# A helical minibinder against a bacterial S24/S26 peptidase-domain protein

The target was a bacterial Peptidase S24/S26A/S26B/S26C domain-containing protein, possibly just one domain of it. Its site was a patch assembled from loops, strands and the helix at the N-terminus.

Target sequence: MNKFERLKSELAQNGTGKMKAFGSSMLPILKSGSTLTFVRAEGYQIGDIVFCKVKGRYIDAHKVIKMDAHKGYLIANNHGHENGWTRIVYGKVVLGEYQHQVIYRSEVTGAK

Starting binder, 73 residues long: DLIQAFIQTIAEDVGVSRADVIRYMRRQFRKARGFGTFESYLRYVIDHDANRFTEEASRPLSALRRRREAAAQ

Backbone model:
């Protein structure tokens, strides 16, 4: 079981999970090699950084840039590249830690 | 260092040694074209293909872990 399947299960069972993420697509907001803490929510908002599935591929931490009642959420990296629309979102990033220092924090709420 | 962190993350995820991960990565490097060094290949993977590489590595490295576990019994 890869790390994405593990995180999906943790979010489903516990409502929270952690995963180390790699890539340059979210610089400077999230650094490659950061440990990210995710929470499951009932709904997501523009600006949330989400763990999701788009066109059959896991996306570990990209932004919600648009919402639509029928299409769900439009997902993009921090550099304007759009991954596409999805209804499959597993959780959002609430904390990012790099070398044991907090580099990103969002509100930890039960947002719907 | 990002390269060492990436190797360690895969090793921990699958439950294999860092050496096993490096061996797998060198095999992928030898199949790849357009990279002058193993380091440049890994930096490209980390920057552009980290998730895909991690997903694709999971199956063969899990099979190796299972073989080593079976041999230890």
């Amino acid at each position: 079981m890869n790390k994405f399947e593990r995180l999906k299960s943790e979010l489903a069972q516990n409502g929270t999970g952690k995963m180390k993420a790699f890539g340059s697509s979210m610089l400077p907001i999230l650094k490659s090699g950061s440990t990210l803490t995710f929470v499951r929510a009932e709904g997501y908002q523009i600006g949330d950084i989400v763990f999701c599935k788009v066109k059959g591929r896991y996306i570990d931490a990209h932004k919600v840039i648009k919402m639509d009642a029928h299409k769900g959420y439009l997902i993009a990296n921090n550099h304007g590249h759009e991954n596409g629309w999805t209804r499959i979102v597993y959780g959002k990033v609430v904390l990012g830690e790099y070398q044991h220092q907090v580099i990103y924090r969002s509100e930890v709420t039960g947002a719907k | 260092d990002l390269i060492q962190a990436f190797i360690q993350t895969i090793a921990e995820d699958v439950g294999v040694s860092r050496a096993d991960v490096i061996r797998y990565m060198r095999r992928q490097f030898r199949k790849a074209r357009g990279f002058g060094t193993f380091e440049s290949y890994l930096r490209y993977v980390i920057d552009h293909d980290a998730n895909r590489f991690t997903e694709e590595a999971s199956r063969p490295l899990s099979a190796l872990r299972r073989r080593r576990e079976a041999a230890a019994q």

The structures and outcomes were all computed, not measured, so every effect on binding should be read as a prediction. Each variant was built on, and compared with, the best design so far, called the template.

## Binder helices 1 and 3

The first swap was R66A, in helix 3. The starting binder could not be placed reliably on the target, so the arginine had no assignable partners. R66A left predicted binding about as it was. The variant had no settled position either, and the starting design remained the template.

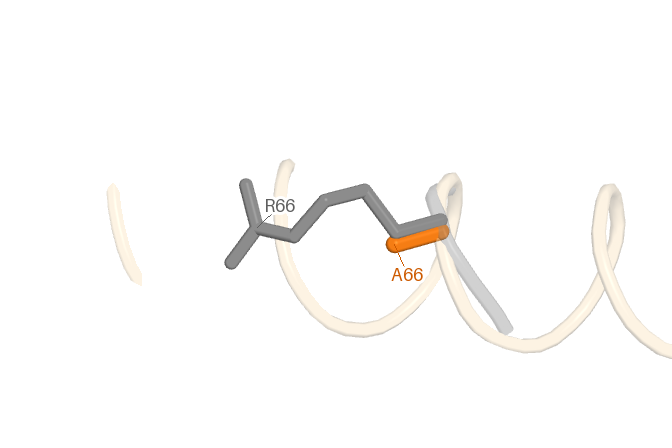
R66A, with the old binder laid onto the new pose and no target residue near enough to draw; in close-ups the old side chain is gray, the new one orange and target residues blue. Dashes in these pictures mark polar contacts in a single prediction; the text goes by what most predictions agree on, which may be fewer bonds.

Next came L2R and D13G in helix 1, with S58Q in helix 3, again at positions with no trustworthy contacts. Given these swaps, the model expected diminished binding. The placement stayed uncertain, so contacts could not explain the loss, although glycine does tend to destabilize a helix.

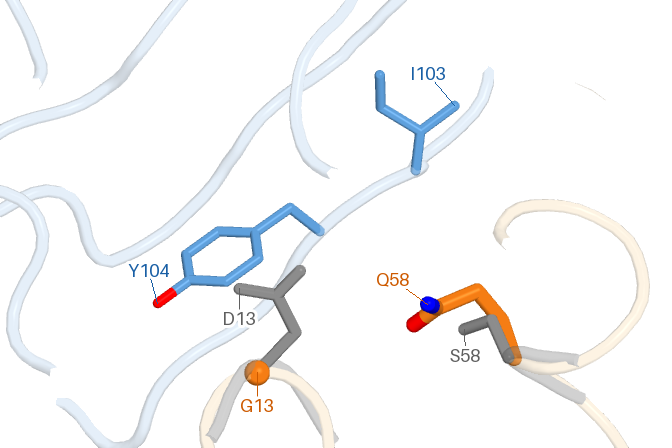
D13G and S58Q, with the old binder laid onto the new pose, near target I103 and Y104.

A5T and F6W in helix 1 were then combined with D47L in helix 3, on the same unplaced template. All told, this variant was predicted to bind more weakly. It too lacked a dependable docking, and no single swap could be blamed.

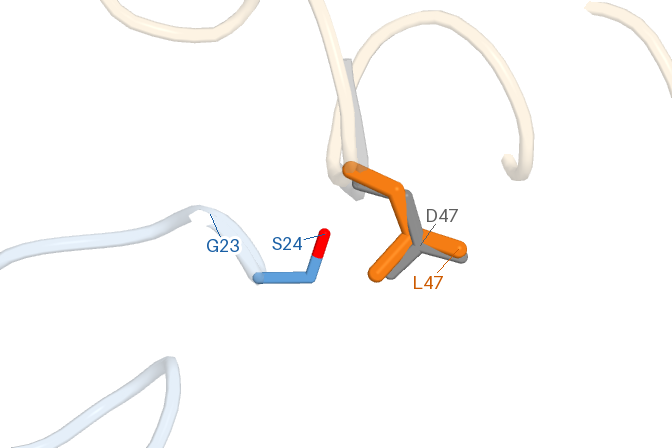
D47L, shown with target G23 and S24.

Another variant paired A5D and F6Y in helix 1 with E55I in helix 3, where the old residues likewise had no known partners. These swaps strengthened predicted binding, and all three entered the template. The binder now took a defined position, with D5 and Y6 against target F22 and I55 against target F4. Trading a carboxylate for a hydrocarbon beside a phenyl ring made chemical sense, but the gain belonged to the set as a whole.

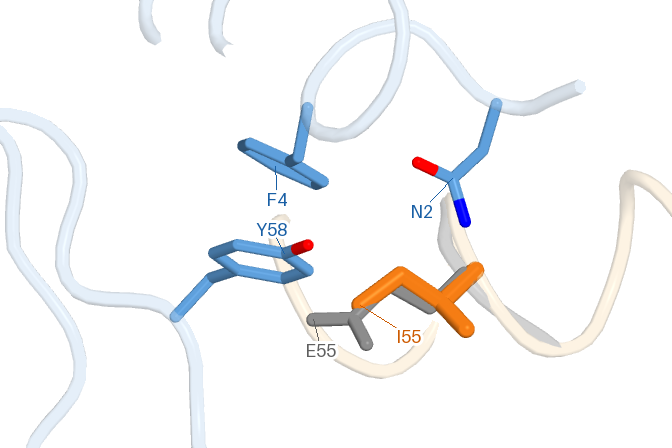
E55I, shown with target N2, F4 and Y58.

## Binder position 6 and target F22

Y6F took the hydroxyl off the tyrosine that rested on target F22. With this swap, the model expected essentially unaltered binding, and the template kept Y6. Phenylalanine met F22 as tyrosine had. The hydroxyl therefore looked dispensable, which suggested that the preceding gain had come from A5D, E55I or both.

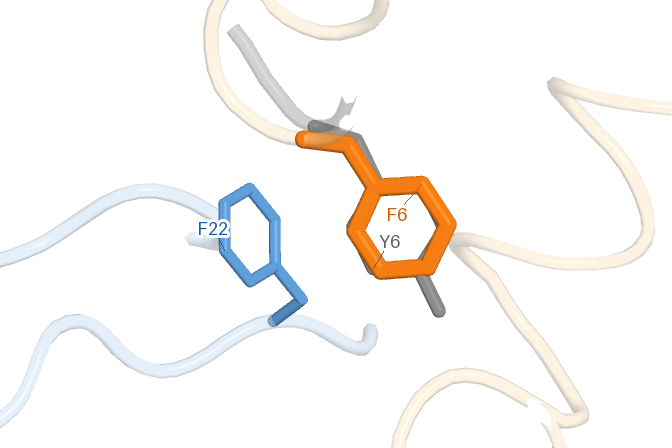
Y6F, shown with target F22.

Y6D replaced the same ring against target F22 with a short, charged side chain. The variant was predicted to bind far more weakly, and it no longer docked convincingly. Since tyrosine and phenylalanine both served, the likely requirement was a sizeable nonpolar surface to cover F22, and perhaps to support the binder's own core. Aspartate offered little of that and would be costly to strip of water.

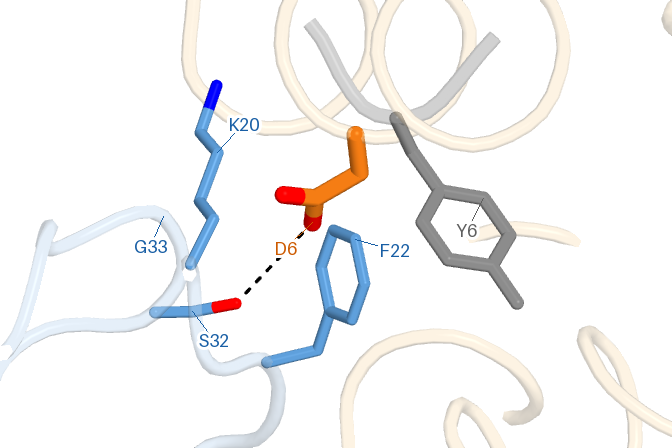
Y6D, shown with target K20, F22, S32 and G33.

## A binder loop

T37S removed a methyl group from a loop residue that made no lasting contact with the target. The swap left modelled binding much as it was and was not kept. Serine found no regular partner either, as one would expect of a conservative change outside the interface.

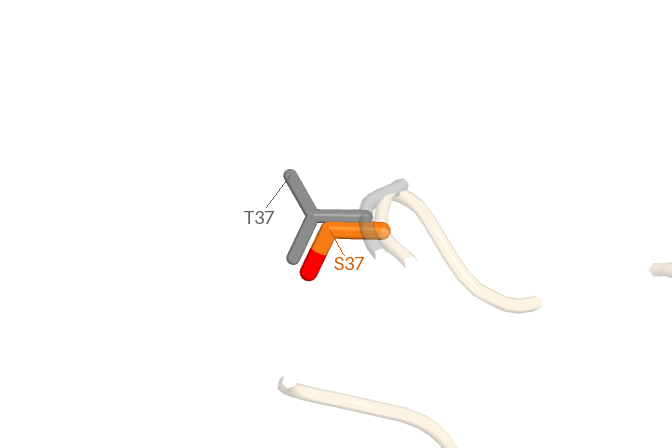
T37S, with no target residue close enough to be drawn.

## Around the target's N-terminal helix, F22 and D60

D13Q neutralized a helix 1 aspartate that lay against target K3 and formed a salt bridge with target R6. Given D13Q, the model expected weaker binding, and the binder's position became uncertain. Glutamine could still offer hydrogen bonds, but it was longer and uncharged, so the lost attraction to this basic patch was the probable cost.

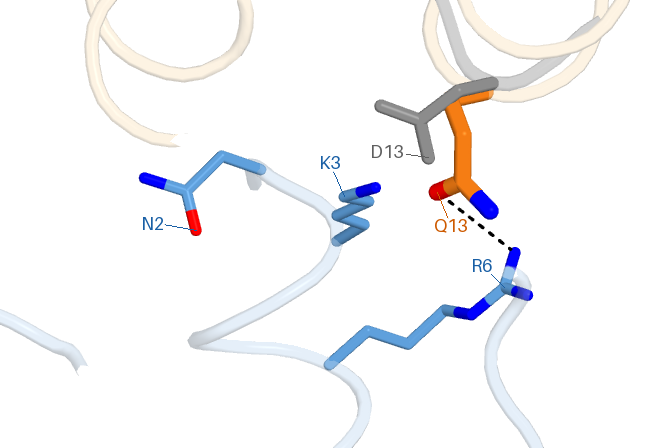
D13Q, shown with target N2, K3 and R6.

N51H changed a helix 3 asparagine that touched target F4 and hydrogen-bonded to target D60. The variant came out far weaker in predicted binding. No reliable complex remained to inspect, but a rigid imidazole may have been too bulky for the space beside F4 and D60.

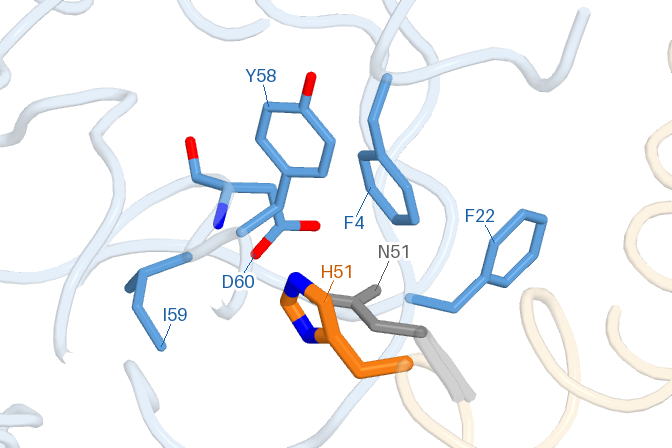
N51H, shown with target F4, F22, Y58, I59 and D60.

D5N turned the aspartate lying against target F22 into an amide of nearly the same shape. This swap weakened predicted binding and left the docking unresolved. The F22 contact did not explain a preference for an acid. A longer-range attraction to target lysines was conceivable, although D5 had shown no salt bridge.

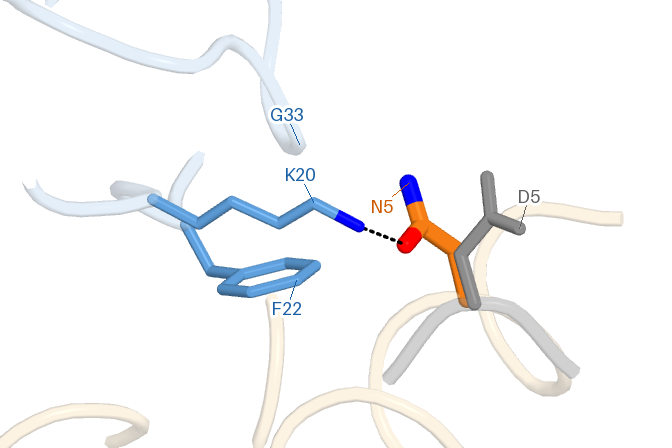
D5N, shown with target K20, F22 and G33.

L2E, D5A and N51D came together. In the template, L2 touched target F22 and S32, D5 touched F22, and N51 engaged target F4 and D60. For this combination the model expected greatly diminished binding, with no credible placement. Putting one acid beside F22 and another beside D60 could each have hurt, as could losing D5, but the effects were not separable here.

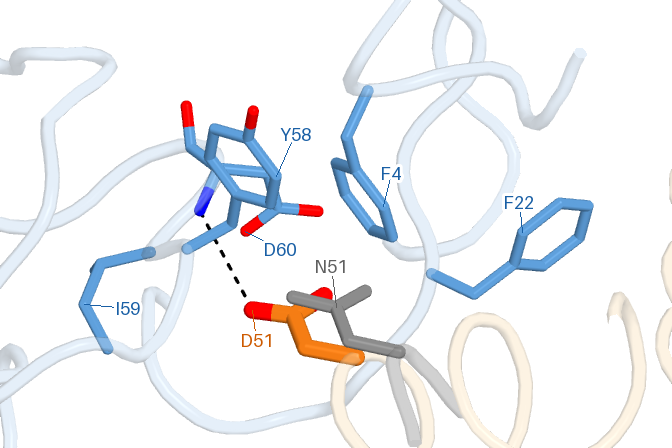
N51D from the triple swap, shown with target F4, F22, Y58, I59 and D60.

T9D altered a threonine that leaned on target F22, one helical turn from both D5 and D13 of the binder. All told, the T9D variant was predicted to bind far more strongly, and it became the template. The aspartate kept the F22 contact and added a salt bridge to target K3, while binder T54 lost its contact with that lysine. Position 9 apparently sat where the aromatic patch met the basic one, so a short acid could rest against the ring and still reach a positive charge.

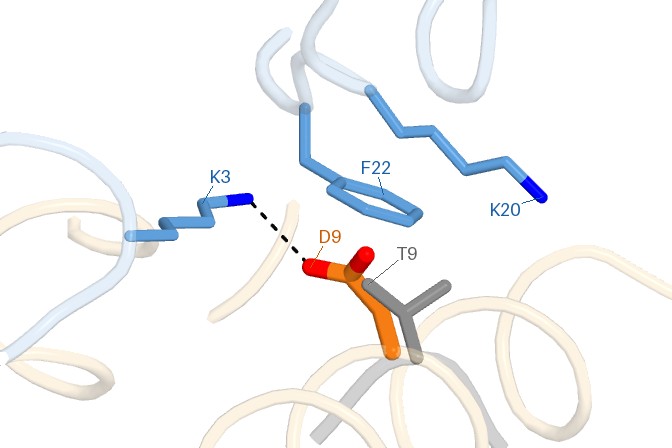
T9D, shown with target K3, K20 and F22.

On this new template, N51S shortened the residue that touched target F4 and hydrogen-bonded to target D60. The swap left computed binding about level, and N51 stayed. Serine still reached F4 but made no bond to D60. That hydrogen bond thus seemed optional, at least with D9 present, which favored crowding as the explanation for the earlier histidine result.

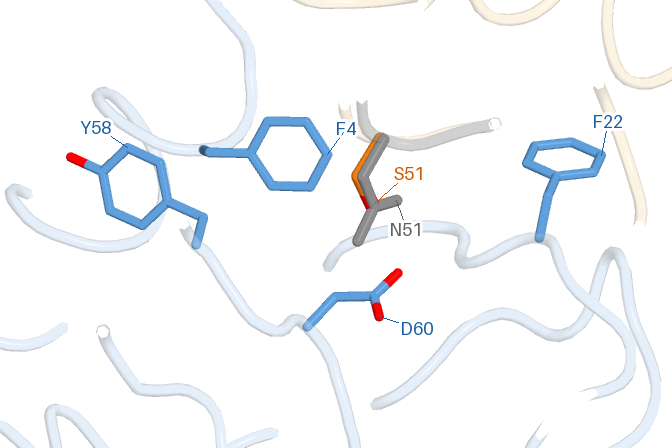
N51S, shown with target F4, F22, Y58 and D60.

N51D was then made alone, changing the charge but hardly the shape of the residue facing target F4 and D60. Given this swap, the model expected reduced binding. The aspartate still met F4, and binder T54 regained target K3, but the new carboxylate sat close to that of D60. Repulsion was the natural inference: the same side chain that suited position 9, beside a lysine, here faced another acid.

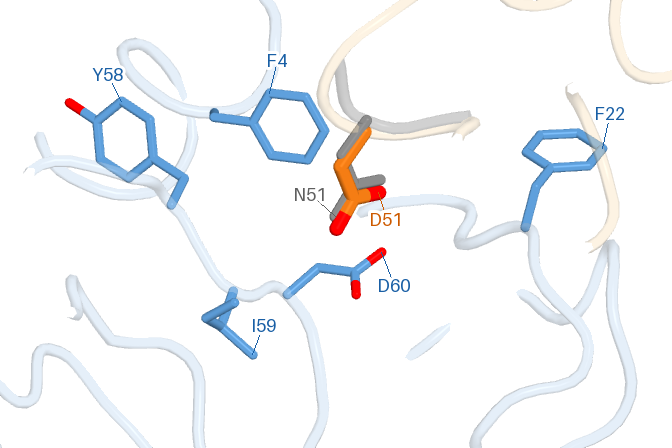
N51D alone, shown with target F4, F22, Y58, I59 and D60.

## Binder helix 3 and the target's loops

L2K in helix 1 was combined with D47A and R52K in helix 3. L2 had lain against target F22 and S32, D47 had touched target S24 and hydrogen-bonded to it through the binder's main chain, and R52 had no consistent partner. Overall, the variant was predicted to bind more weakly.

Binder K2 kept S32 but lost F22. A47 preserved the main-chain bonds to S24 without the packing, K52 stayed free of the target, and binder D9 picked up a contact with target K20. Taking leucine away from F22 was a plausible cause, though it was never tested alone.

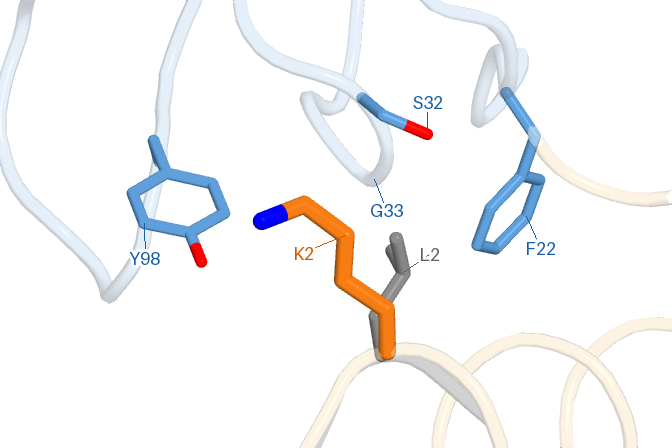
L2K, shown with target F22, S32, G33 and Y98.

I46V and P60A both fell in helix 3. I46 had rested on target F22 and shared a main-chain hydrogen bond with target G23, whereas P60 had no persistent contact. The pair strengthened predicted binding and was carried forward.

Valine retained the isoleucine's interactions, and A60 remained off the target. The new contacts appeared elsewhere, between binder T54 and target K3 and between binder S58 and target N2. Proline lacks the amide hydrogen needed for helical bonding, so its removal may have let this stretch settle against the target's N-terminus.

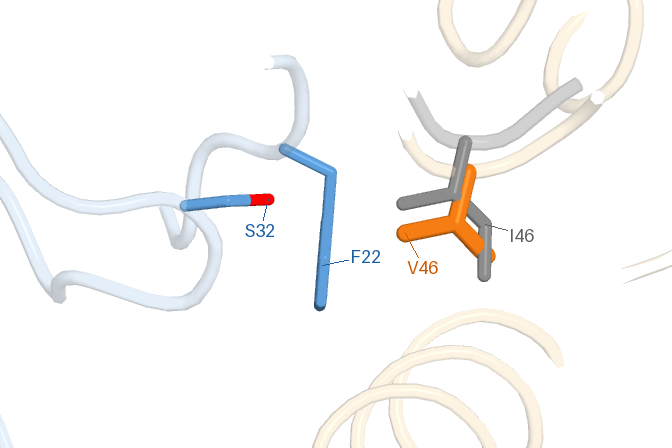
I46V, shown with target F22 and S32.

V46I restored the larger side chain at the position contacting target F22 and G23, while leaving A60 in place. Given this reversal, the model expected roughly unaltered binding, so the template kept valine. Isoleucine made the same contacts. With either branched residue serving, P60A was the likelier source of the preceding gain, even though it acted from outside the interface.

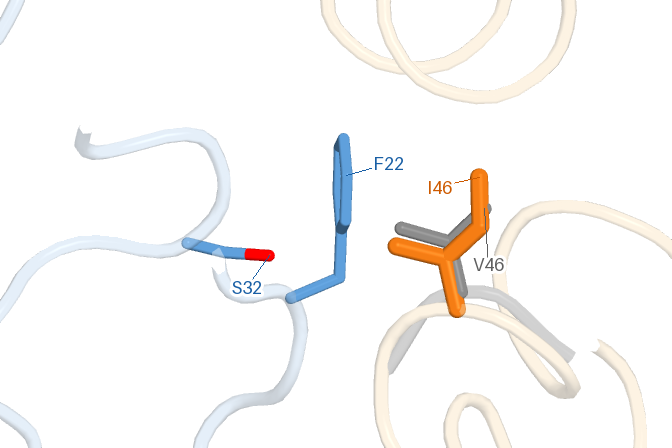
V46I, shown with target F22 and S32.

D47E, T54N and S58T ran along the contact face of helix 3. D47 had main-chain hydrogen bonds to target S24, T54 lay against target K3 and F4, and S58 touched target N2. Taken together, the swaps gave a variant predicted to bind less well. Each new residue kept its predecessor's partners, so the contacts did not account for the loss. Asparagine's poor fit to helices was one possibility.

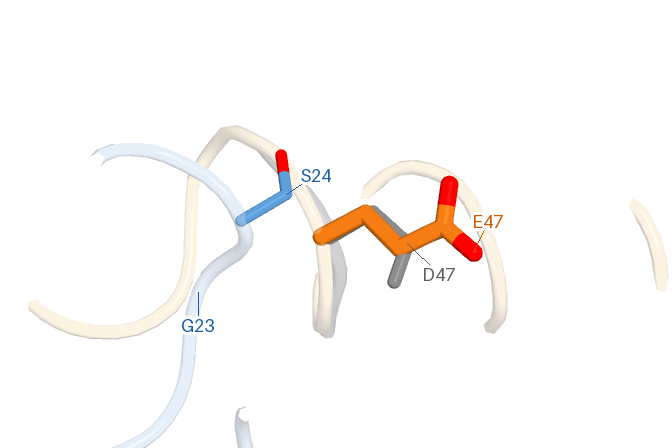
D47E, shown with target G23 and S24.

S62H enlarged a serine farther along helix 3 that had no stable contact with the target. The swap left predicted binding about where it was and was not adopted. Histidine did form a hydrogen bond to the backbone of target M1, but a bond to a chain end, probably mobile and exposed to water, may have been worth little.

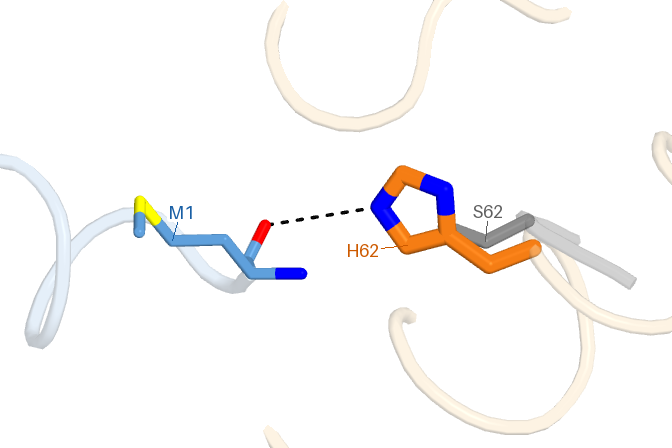
S62H, shown with target M1.

## The whole interface

The best design carried A5D, F6Y, T9D, I46V, E55I and P60A. It was predicted to bind far better than the starting binder, and its interface was modelled with confidence.

Final binder sequence: DLIQDYIQDIAEDVGVSRADVIRYMRRQFRKARGFGTFESYLRYVVDHDANRFTIEASRALSALRRRREAAAQ

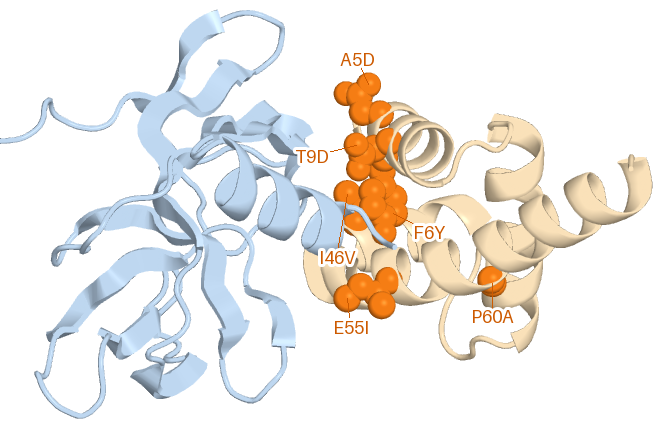
The whole final complex, with the target pale blue, the binder pale orange and the side chains that differ from the start as orange spheres.

The predictions favored a binder that surrounded target F22, here with L2, D5, Y6 and D9 from helix 1 and V46 and A50 from helix 3. Position 6 did well with an aromatic ring, tyrosine or phenylalanine, and position 46 accepted valine or isoleucine. They also favored an acidic stripe along helix 1, with D9 paired to target K3 and D13 to target R6. Aspartate was preferred to asparagine at position 5 too, for less evident reasons.

Target F4 was covered by binder N51, T54 and I55, with position 51 best kept small and neutral. The main chain at binder positions 46 and 47 hydrogen-bonded to target G23 and S24, and binder S58 reached target N2 in the design with alanine in place of proline at position 60.

The changes to avoid, by these predictions, were aspartate in place of the ring at position 6, neutral amides at positions 5 and 13, and a bulky or acidic residue facing target D60. Binder L2 and D47 seemed prudent to keep, although they were only ever changed alongside other residues. On the whole, the models favored covered aromatic rings and complementary charges over an extra side-chain hydrogen bond.